Mutating a nanobody against PqqD

The site on pyrroloquinoline quinone biosynthesis protein PqqD from Calotrichaceae poses a problem of mixed chemistry. Its strands and loops present phenylalanine, leucine and valine side chains right beside arginines and acidic residues, so a binder has to cover a greasy surface while accommodating charges of both signs. All structures and binding effects here are computed, and none is measured.

Target: MFNSMINHNCPRLVKGARLFWDDVRQQKFLLFPEGALVLNNTSWDILQLCDGRHTVTDIVGILSAEYSHPNIEPDVLKLLNKITERGFLYYDPSSI

Starting nanobody: QVQLVESGGGLVQAGGSLRLSCAASRSGVSLAIMGWYRQAPGKQRELVADIFGNGFTRYADSVKGRFTIARDNAKNTAYLQMNSLKPEDTAVYYCNAISIKDPPRQLWGQGTQVTVSS

Co-folded model of the target and the binder:
Amino acid sequence: MFNSMINHNCPRLVKGARLFWDDVRQQKFLLFPEGALVLNNTSWDILQLCDGRHTVTDIVGILSAEYSHPNIEPDVLKLLNKITERGFLYYDPSSI
Amino acid sequence: QVQLVESGGGLVQAGGSLRLSCAASRSGVSLAIMGWYRQAPGKQRELVADIFGNGFTRYADSVKGRFTIARDNAKNTAYLQMNSLKPEDTAVYYCNAISIKDPPRQLWGQGTQVTVSS
């Protein structure tokens, strides 16, 4: 569960985890040394914004507008929690 | 440059077995996924099996129960044990891997022929 302080932080993928489109398998992956996670389109779009330069609130706003879907926040938070629990995200402060 | 080096193909009678090997040409490379695809004459290339670095495996339905994929992460080597071979398994078998080096990339072997005679 995220609180209001996490919404002002900027999630960033750790250096050991990389997004990859696999044109052979036709799958979107988060790659890491011990394997890969298969990502759906929503998860892919969320993680592409996890660059340390977008707050969680920014990510929700951008994807809500892109999908024309005002209730994307639960999906964003669920994914960020899942990836954070695996150790693949850390959060920078939003200053600068 | 990392290359995948394949071995173990050949001619075998139906009901027989073969073991394919695929090794990275350099040590110290991290491969997130390794696997095999195959292509028979006049058909599209199809997944046979792959294996993730943590040991998770996937198989085509046509080979499930007959083929086993394994990997030795220390050697960056994958093995495909092919048992109860059928003429329908005749194809060129290509090793494939995903390197997670920056940037991540697909790697392909040159292929090895497997021919299963009746």

Numbering runs sequentially along each chain, not by an antibody scheme. Mutations are always in the nanobody, and each mutant is compared with its parent, the best design up to that point.

1. Asn96Phe/Ile100Tyr/Gln106Tyr changes CDR3. Asn96 hydrogen-bonds to target Arg25, Ile100 lies on target Leu31, Phe32 and Pro33, and Gln106 touches target Phe20 and Val24 while hydrogen-bonding to Asp22. Computed binding goes down. The tyrosines make new hydrogen bonds, but Phe96 merely rests against Arg25, and the nanobody's Ile98 leaves target Phe29 and Leu31. The added rings may disturb the loop's fit.

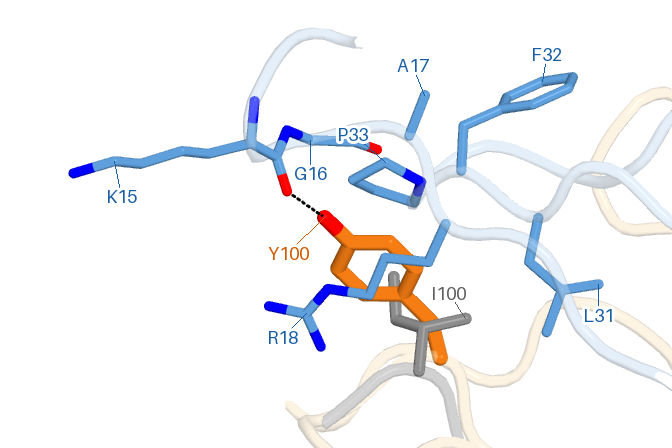
Ile100Tyr near target Lys15, Gly16, Arg18 and Leu31 to Pro33, with the old side chain gray, the new one orange and the target blue. In every panel, a dashed line is a polar contact in that particular model; the discussion ignores those that don't recur across predictions.

2. Gly55Asp/Ile100Leu alters a CDR2 glycine with no persistent contact and the isoleucine on target Leu31 to Pro33. The predicted effect is positive, and this becomes the parent. Leu100 keeps those partners and adds target Arg18, while Asp55 finds none; nearby contacts shift, with some lost. Leucine's shape plausibly suits this hydrophobic patch, though the mutations are not tested separately.

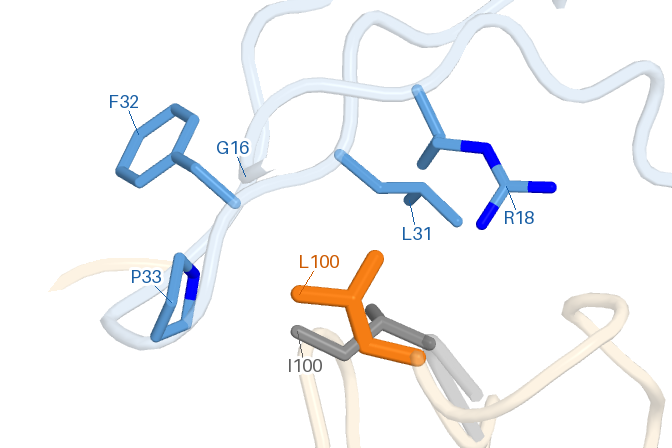
Ile100Leu beside target Arg18, Leu31, Phe32 and Pro33.

3. In Ile33Val/Arg58Tyr, the CDR1 isoleucine covers target Phe29, Leu31 and Ala36, and the CDR2 arginine hydrogen-bonds to target Gln27 close to the like-charged Arg25. The mutant ranks about level, so the parent stays. Val33 keeps only Phe29, which the nanobody's Ile98 now also reaches, and Tyr58 has no lasting partner. Relief of charge repulsion may offset the lost contacts.

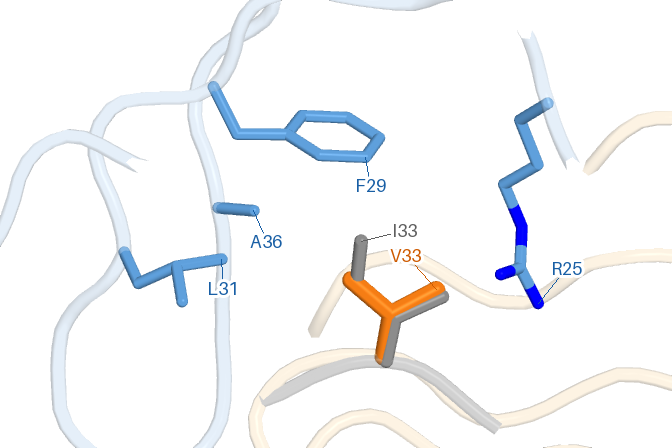
Ile33Val with target Arg25, Phe29, Leu31 and Ala36.

4. Met34Tyr/Ile98Tyr/Asp102Val replaces a CDR1 methionine that grazes target Arg25, the isoleucine on target Phe20 and Asp22, and the aspartate paired with target Arg18. This is expected to be a much weaker binder. No reliable binding pose emerges, so crowding by the tyrosines and loss of the salt bridge are only candidate explanations.

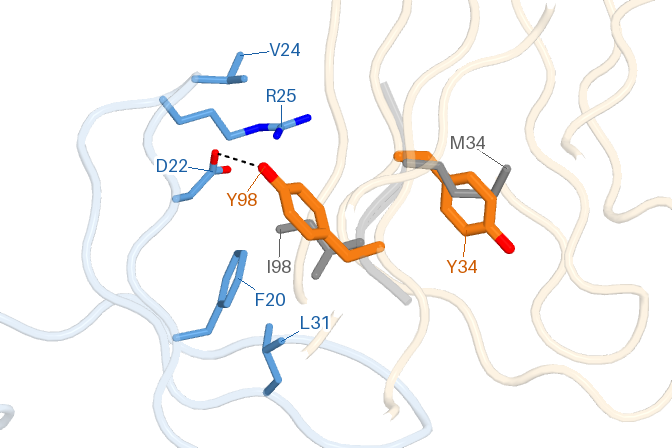
Ile98Tyr and Met34Tyr near target Phe20, Asp22, Arg25 and Leu31.

5. Gly35Lys/Asp102Thr changes a CDR1 glycine just within reach of target Arg25, along with the salt-bridge partner of target Arg18. Computed binding goes down sharply, and the nanobody cannot be placed with confidence. Lysine would bring positive charge toward one arginine while threonine withdraws negative charge from the other; either could be costly.

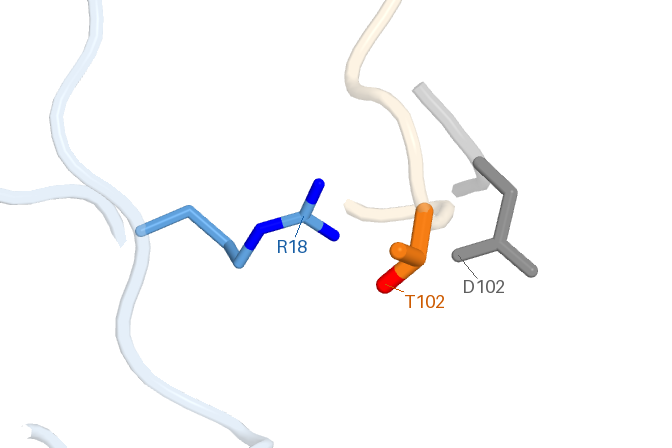
Asp102Thr and target Arg18, with the mutant laid onto the parent's pose.

6. Leu31Gly/Ile33Phe/Phe52Ala involves a CDR1 leucine brushing target Pro33, the isoleucine over target Phe29, Leu31 and Ala36, and a CDR2 ring also on Phe29. The mutant ranks worse. Gly31 forms a backbone hydrogen bond with Pro33 and Phe33 reaches target Arg25, but Ala52 loses touch and CDR3 sheds some packing. A ring at 33 apparently does not make up for the other changes.

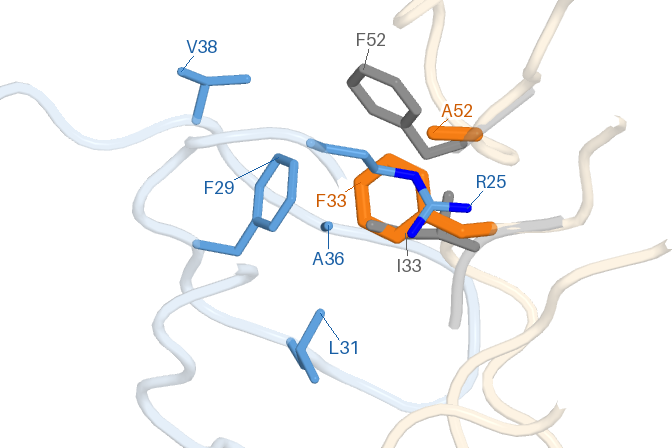
Ile33Phe and Phe52Ala near target Arg25, Phe29, Leu31, Ala36 and Val38.

7. Phe52Thr/Asn96Ala takes away the ring on target Phe29 and the amide bonded to target Arg25. The predicted effect is strongly negative. There is no trustworthy complex to inspect, but giving up aromatic packing and a hydrogen bond together probably leaves too little hold on this part of the site.

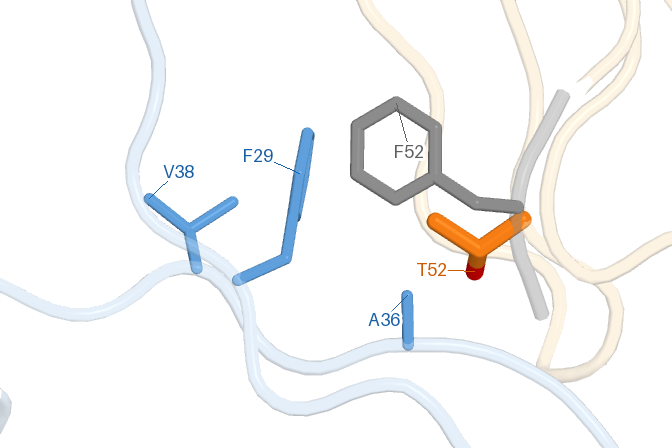
Phe52Thr beside target Phe29, Ala36 and Val38.

8. Asp50Val/Leu100Met swaps the CDR2 aspartate that forms a salt bridge with target Arg25 and the leucine spanning target Arg18 and Leu31 to Pro33. The pair is expected to hurt badly. Val50 hardly reaches Arg25, and Met100 retains only Leu31 and Phe32. Leaving the arginine without its counter-charge is a likely cause, perhaps compounded by thinner packing.

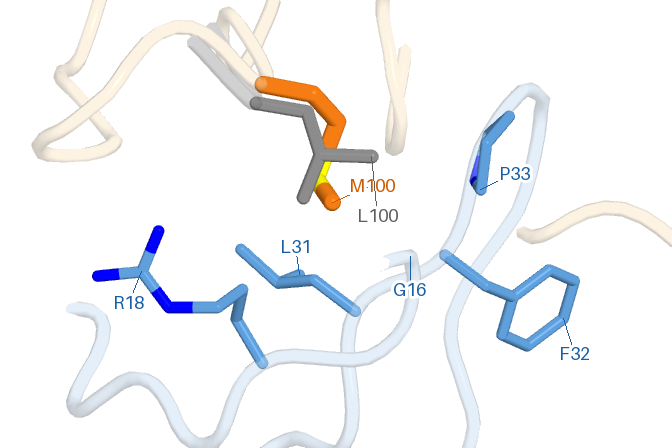
Leu100Met among target Arg18, Leu31, Phe32 and Pro33.

9. Phe52Tyr/Gly53Tyr/Gln106Glu modifies the ring on target Phe29, a CDR2 glycine skimming target Glu34 and Gly35, and the glutamine that contacts target Asp22 and Val24. It ranks far worse, with no dependable pose. Tyrosine may not fit where the glycine was, and glutamate would put a negative charge beside Asp22.

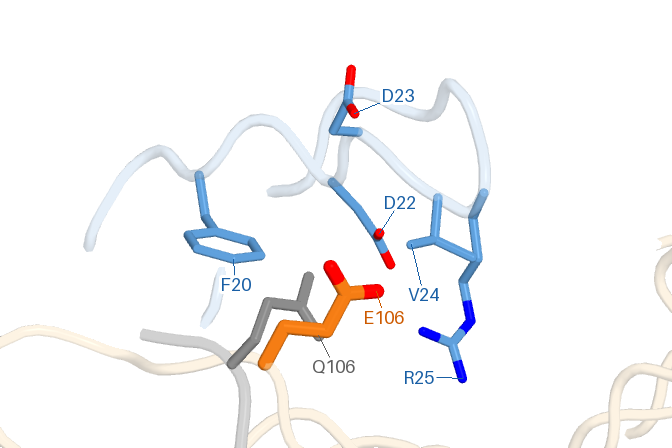
Gln106Glu near target Phe20, Asp22, Val24 and Arg25.

10. Gly53Asp/Arg58His/Ile98Thr changes the glycine by target Glu34, the arginine bonded to target Gln27, and the isoleucine on target Phe20 and Asp22. Computed binding goes down. This is despite new backbone hydrogen bonds from the nanobody's Leu31 and Phe52 to target Glu34 and Ala36, respectively. His58 has no stable contact, Asp53 brings like charge toward Glu34, and Thr98 sets a hydroxyl-bearing side chain on target Phe20 and Leu31. These last mismatches may outweigh the gains.

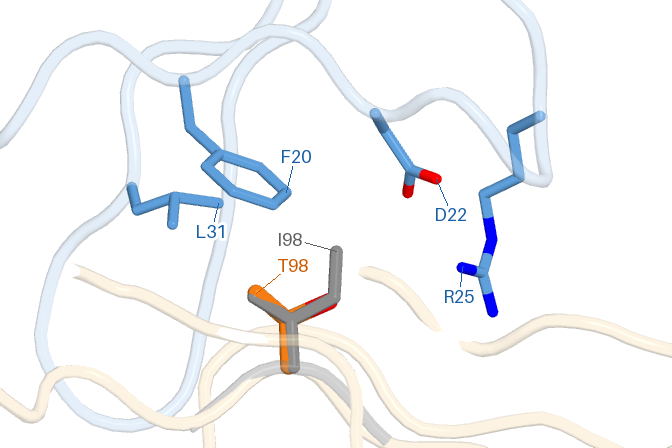
Ile98Thr with target Phe20, Asp22, Arg25 and Leu31.

11. In Gly35Ser/Arg58His/Leu100Ala, the glycine and arginine lie near target Arg25, and the leucine covers target Arg18 and Leu31 to Pro33. A much weaker binder is expected. Ser35 hydrogen-bonds to Arg25, but the nanobody's Asp50 stops packing against it, His58 is unengaged, and Ala100 only skims target Phe32 and Pro33. Uncovering that hydrophobic patch probably contributes.

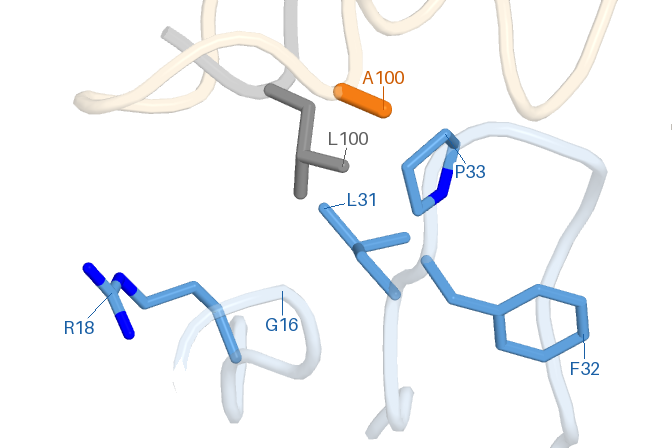
Leu100Ala beside target Arg18, Leu31, Phe32 and Pro33.

12. Leu31Val/Arg58Pro/Ser99Thr replaces the leucine brushing target Pro33, the arginine near target Gln27 and Arg25, and a CDR3 serine with no regular partner. The mutant ranks better and becomes the parent. Neither Pro58 nor Thr99 holds a contact, but the backbones of Val31 and Phe52 bond to target Glu34 and Ala36, respectively, and framework Arg71 settles against Glu34. These contacts also appear in mutant 10, so they are no guarantee of a gain. Here they may pay because Ile98 and Gly53 remain; relief of repulsion from Arg25 could also contribute.

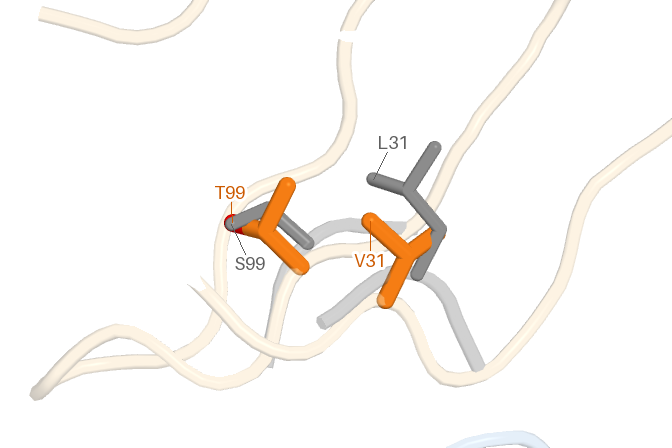
Leu31Val and Ser99Thr, with no target residue close enough to be drawn.

13. Val31Leu/Gln106Glu reverts the residue whose backbone bonds to target Glu34 and charges the glutamine, which now hydrogen-bonds to target Asp22 and Arg25 and touches Val24. The predicted effect is large and negative. The restored leucine keeps the backbone bond, while the nanobody's Ile98 loses target Leu31. Glu106 gains a salt bridge with Arg25 but sits close to Asp22, a repulsion that may outweigh it.

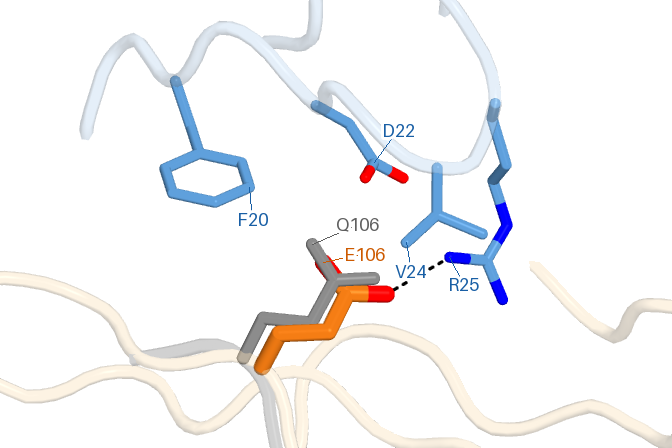
Gln106Glu among target Phe20, Asp22, Val24 and Arg25.

14. Ala32Ser/Ile98Leu/Gln106Glu combines that glutamine change with mutations at a CDR1 alanine against target Leu31 and Gly35 and the isoleucine on target Phe20, Asp22 and Leu31. The set is expected to hurt. Ser32 adds a hydrogen bond to the backbone of target Phe32, Leu98 loses Asp22, and Glu106 again lies by both Asp22 and Arg25. The recurring charge conflict is suspect, though the contacts do not settle why the drop is milder here.

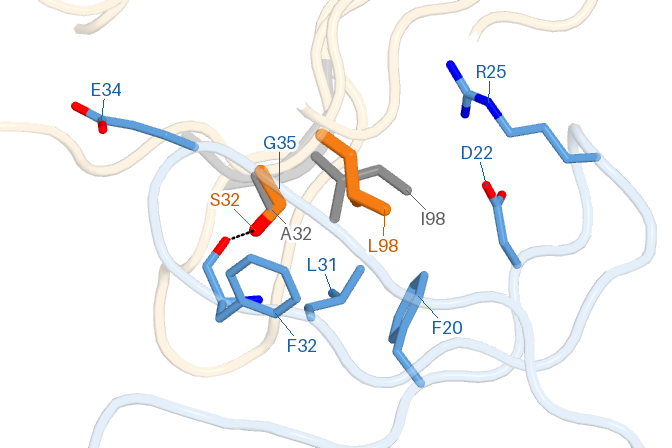
Ala32Ser and Ile98Leu near target Phe20, Asp22, Leu31, Phe32 and Gly35.

15. Asn96Tyr/Leu100Asp/Pro104Val alters the amide bonded to target Arg25, the leucine on target Leu31 to Pro33, and a CDR3 proline resting on target Arg18, Phe20 and Leu31. Computed binding goes down steeply, and no convincing pose is found. A carboxylate is a poor match for a hydrophobic patch, and removing the proline may loosen the loop.

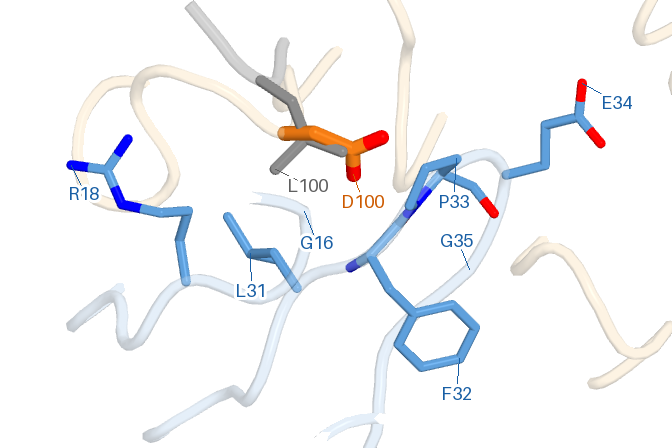
Leu100Asp near target Arg18 and Leu31 to Pro33, with the mutant laid onto the parent's pose.

16. Gly35His/Asp50Gly changes the glycine at the fringe of target Arg25 and the aspartate paired with that arginine. The mutant ranks far worse. His35 packs against Arg25 and hydrogen-bonds to it, while Gly50 has no lasting contact. As with mutant 8, the result suggests that the salt bridge matters, and a histidine hydrogen bond seems no substitute.

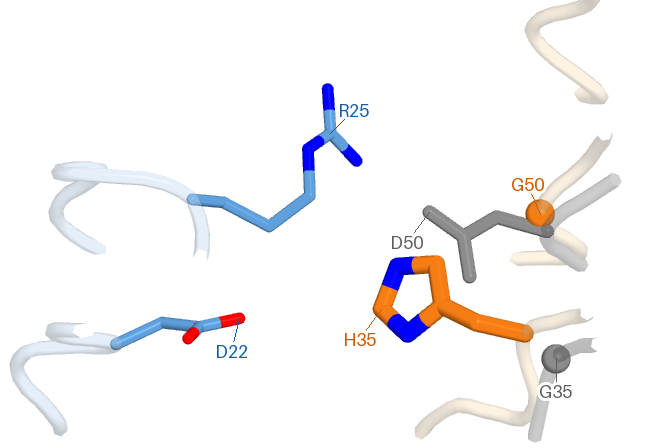
Gly35His and Asp50Gly beside target Asp22 and Arg25.

The best design overall is mutant 12, carrying Leu31Val/Gly55Asp/Arg58Pro/Ser99Thr/Ile100Leu. It ranks far better than the start, although confidence in its predicted interface is only moderate.

Final nanobody: QVQLVESGGGLVQAGGSLRLSCAASRSGVSVAIMGWYRQAPGKQRELVADIFGNDFTPYADSVKGRFTIARDNAKNTAYLQMNSLKPEDTAVYYCNAITLKDPPRQLWGQGTQVTVSS

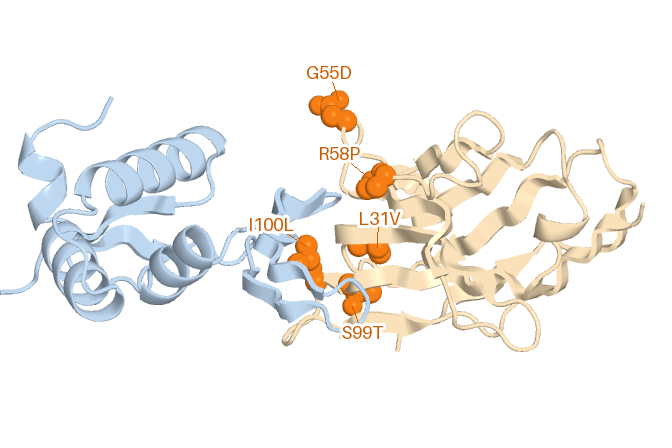
The final complex, with the target pale blue, the nanobody pale orange and side chains that differ from the start as orange spheres.

For this target, the predictions favor hydrophobic cover combined with precisely placed charges, with the caveat that no mutation is tested alone. On the nanobody, Ile33 and aromatic Phe52 cover target Phe29, Ile98 and Pro104 cover target Phe20 and Leu31, and Leu100 spans target Arg18 and Leu31 to Pro33. Framework Tyr37 and Trp108 rest on target Val24. Backbone hydrogen bonds from nanobody positions 31, 32 and 52 secure target Glu34 to Ala36, with framework Arg71 and Asn73 also meeting Glu34.

The favored polar partners are acidic Asp50 for target Arg25 and Asp102 for target Arg18, with neutral amides at 96 and 106. Gln106 can bond to both target Asp22 and Arg25, whereas every mutant with glutamate there ranks worse. Position 58 needs no contact of its own. The predictions argue against removing either salt bridge, shrinking Phe52, putting a small or charged residue at 100, adding rings at 96 or 98, and enlarging the nanobody's Gly35 or Gly53.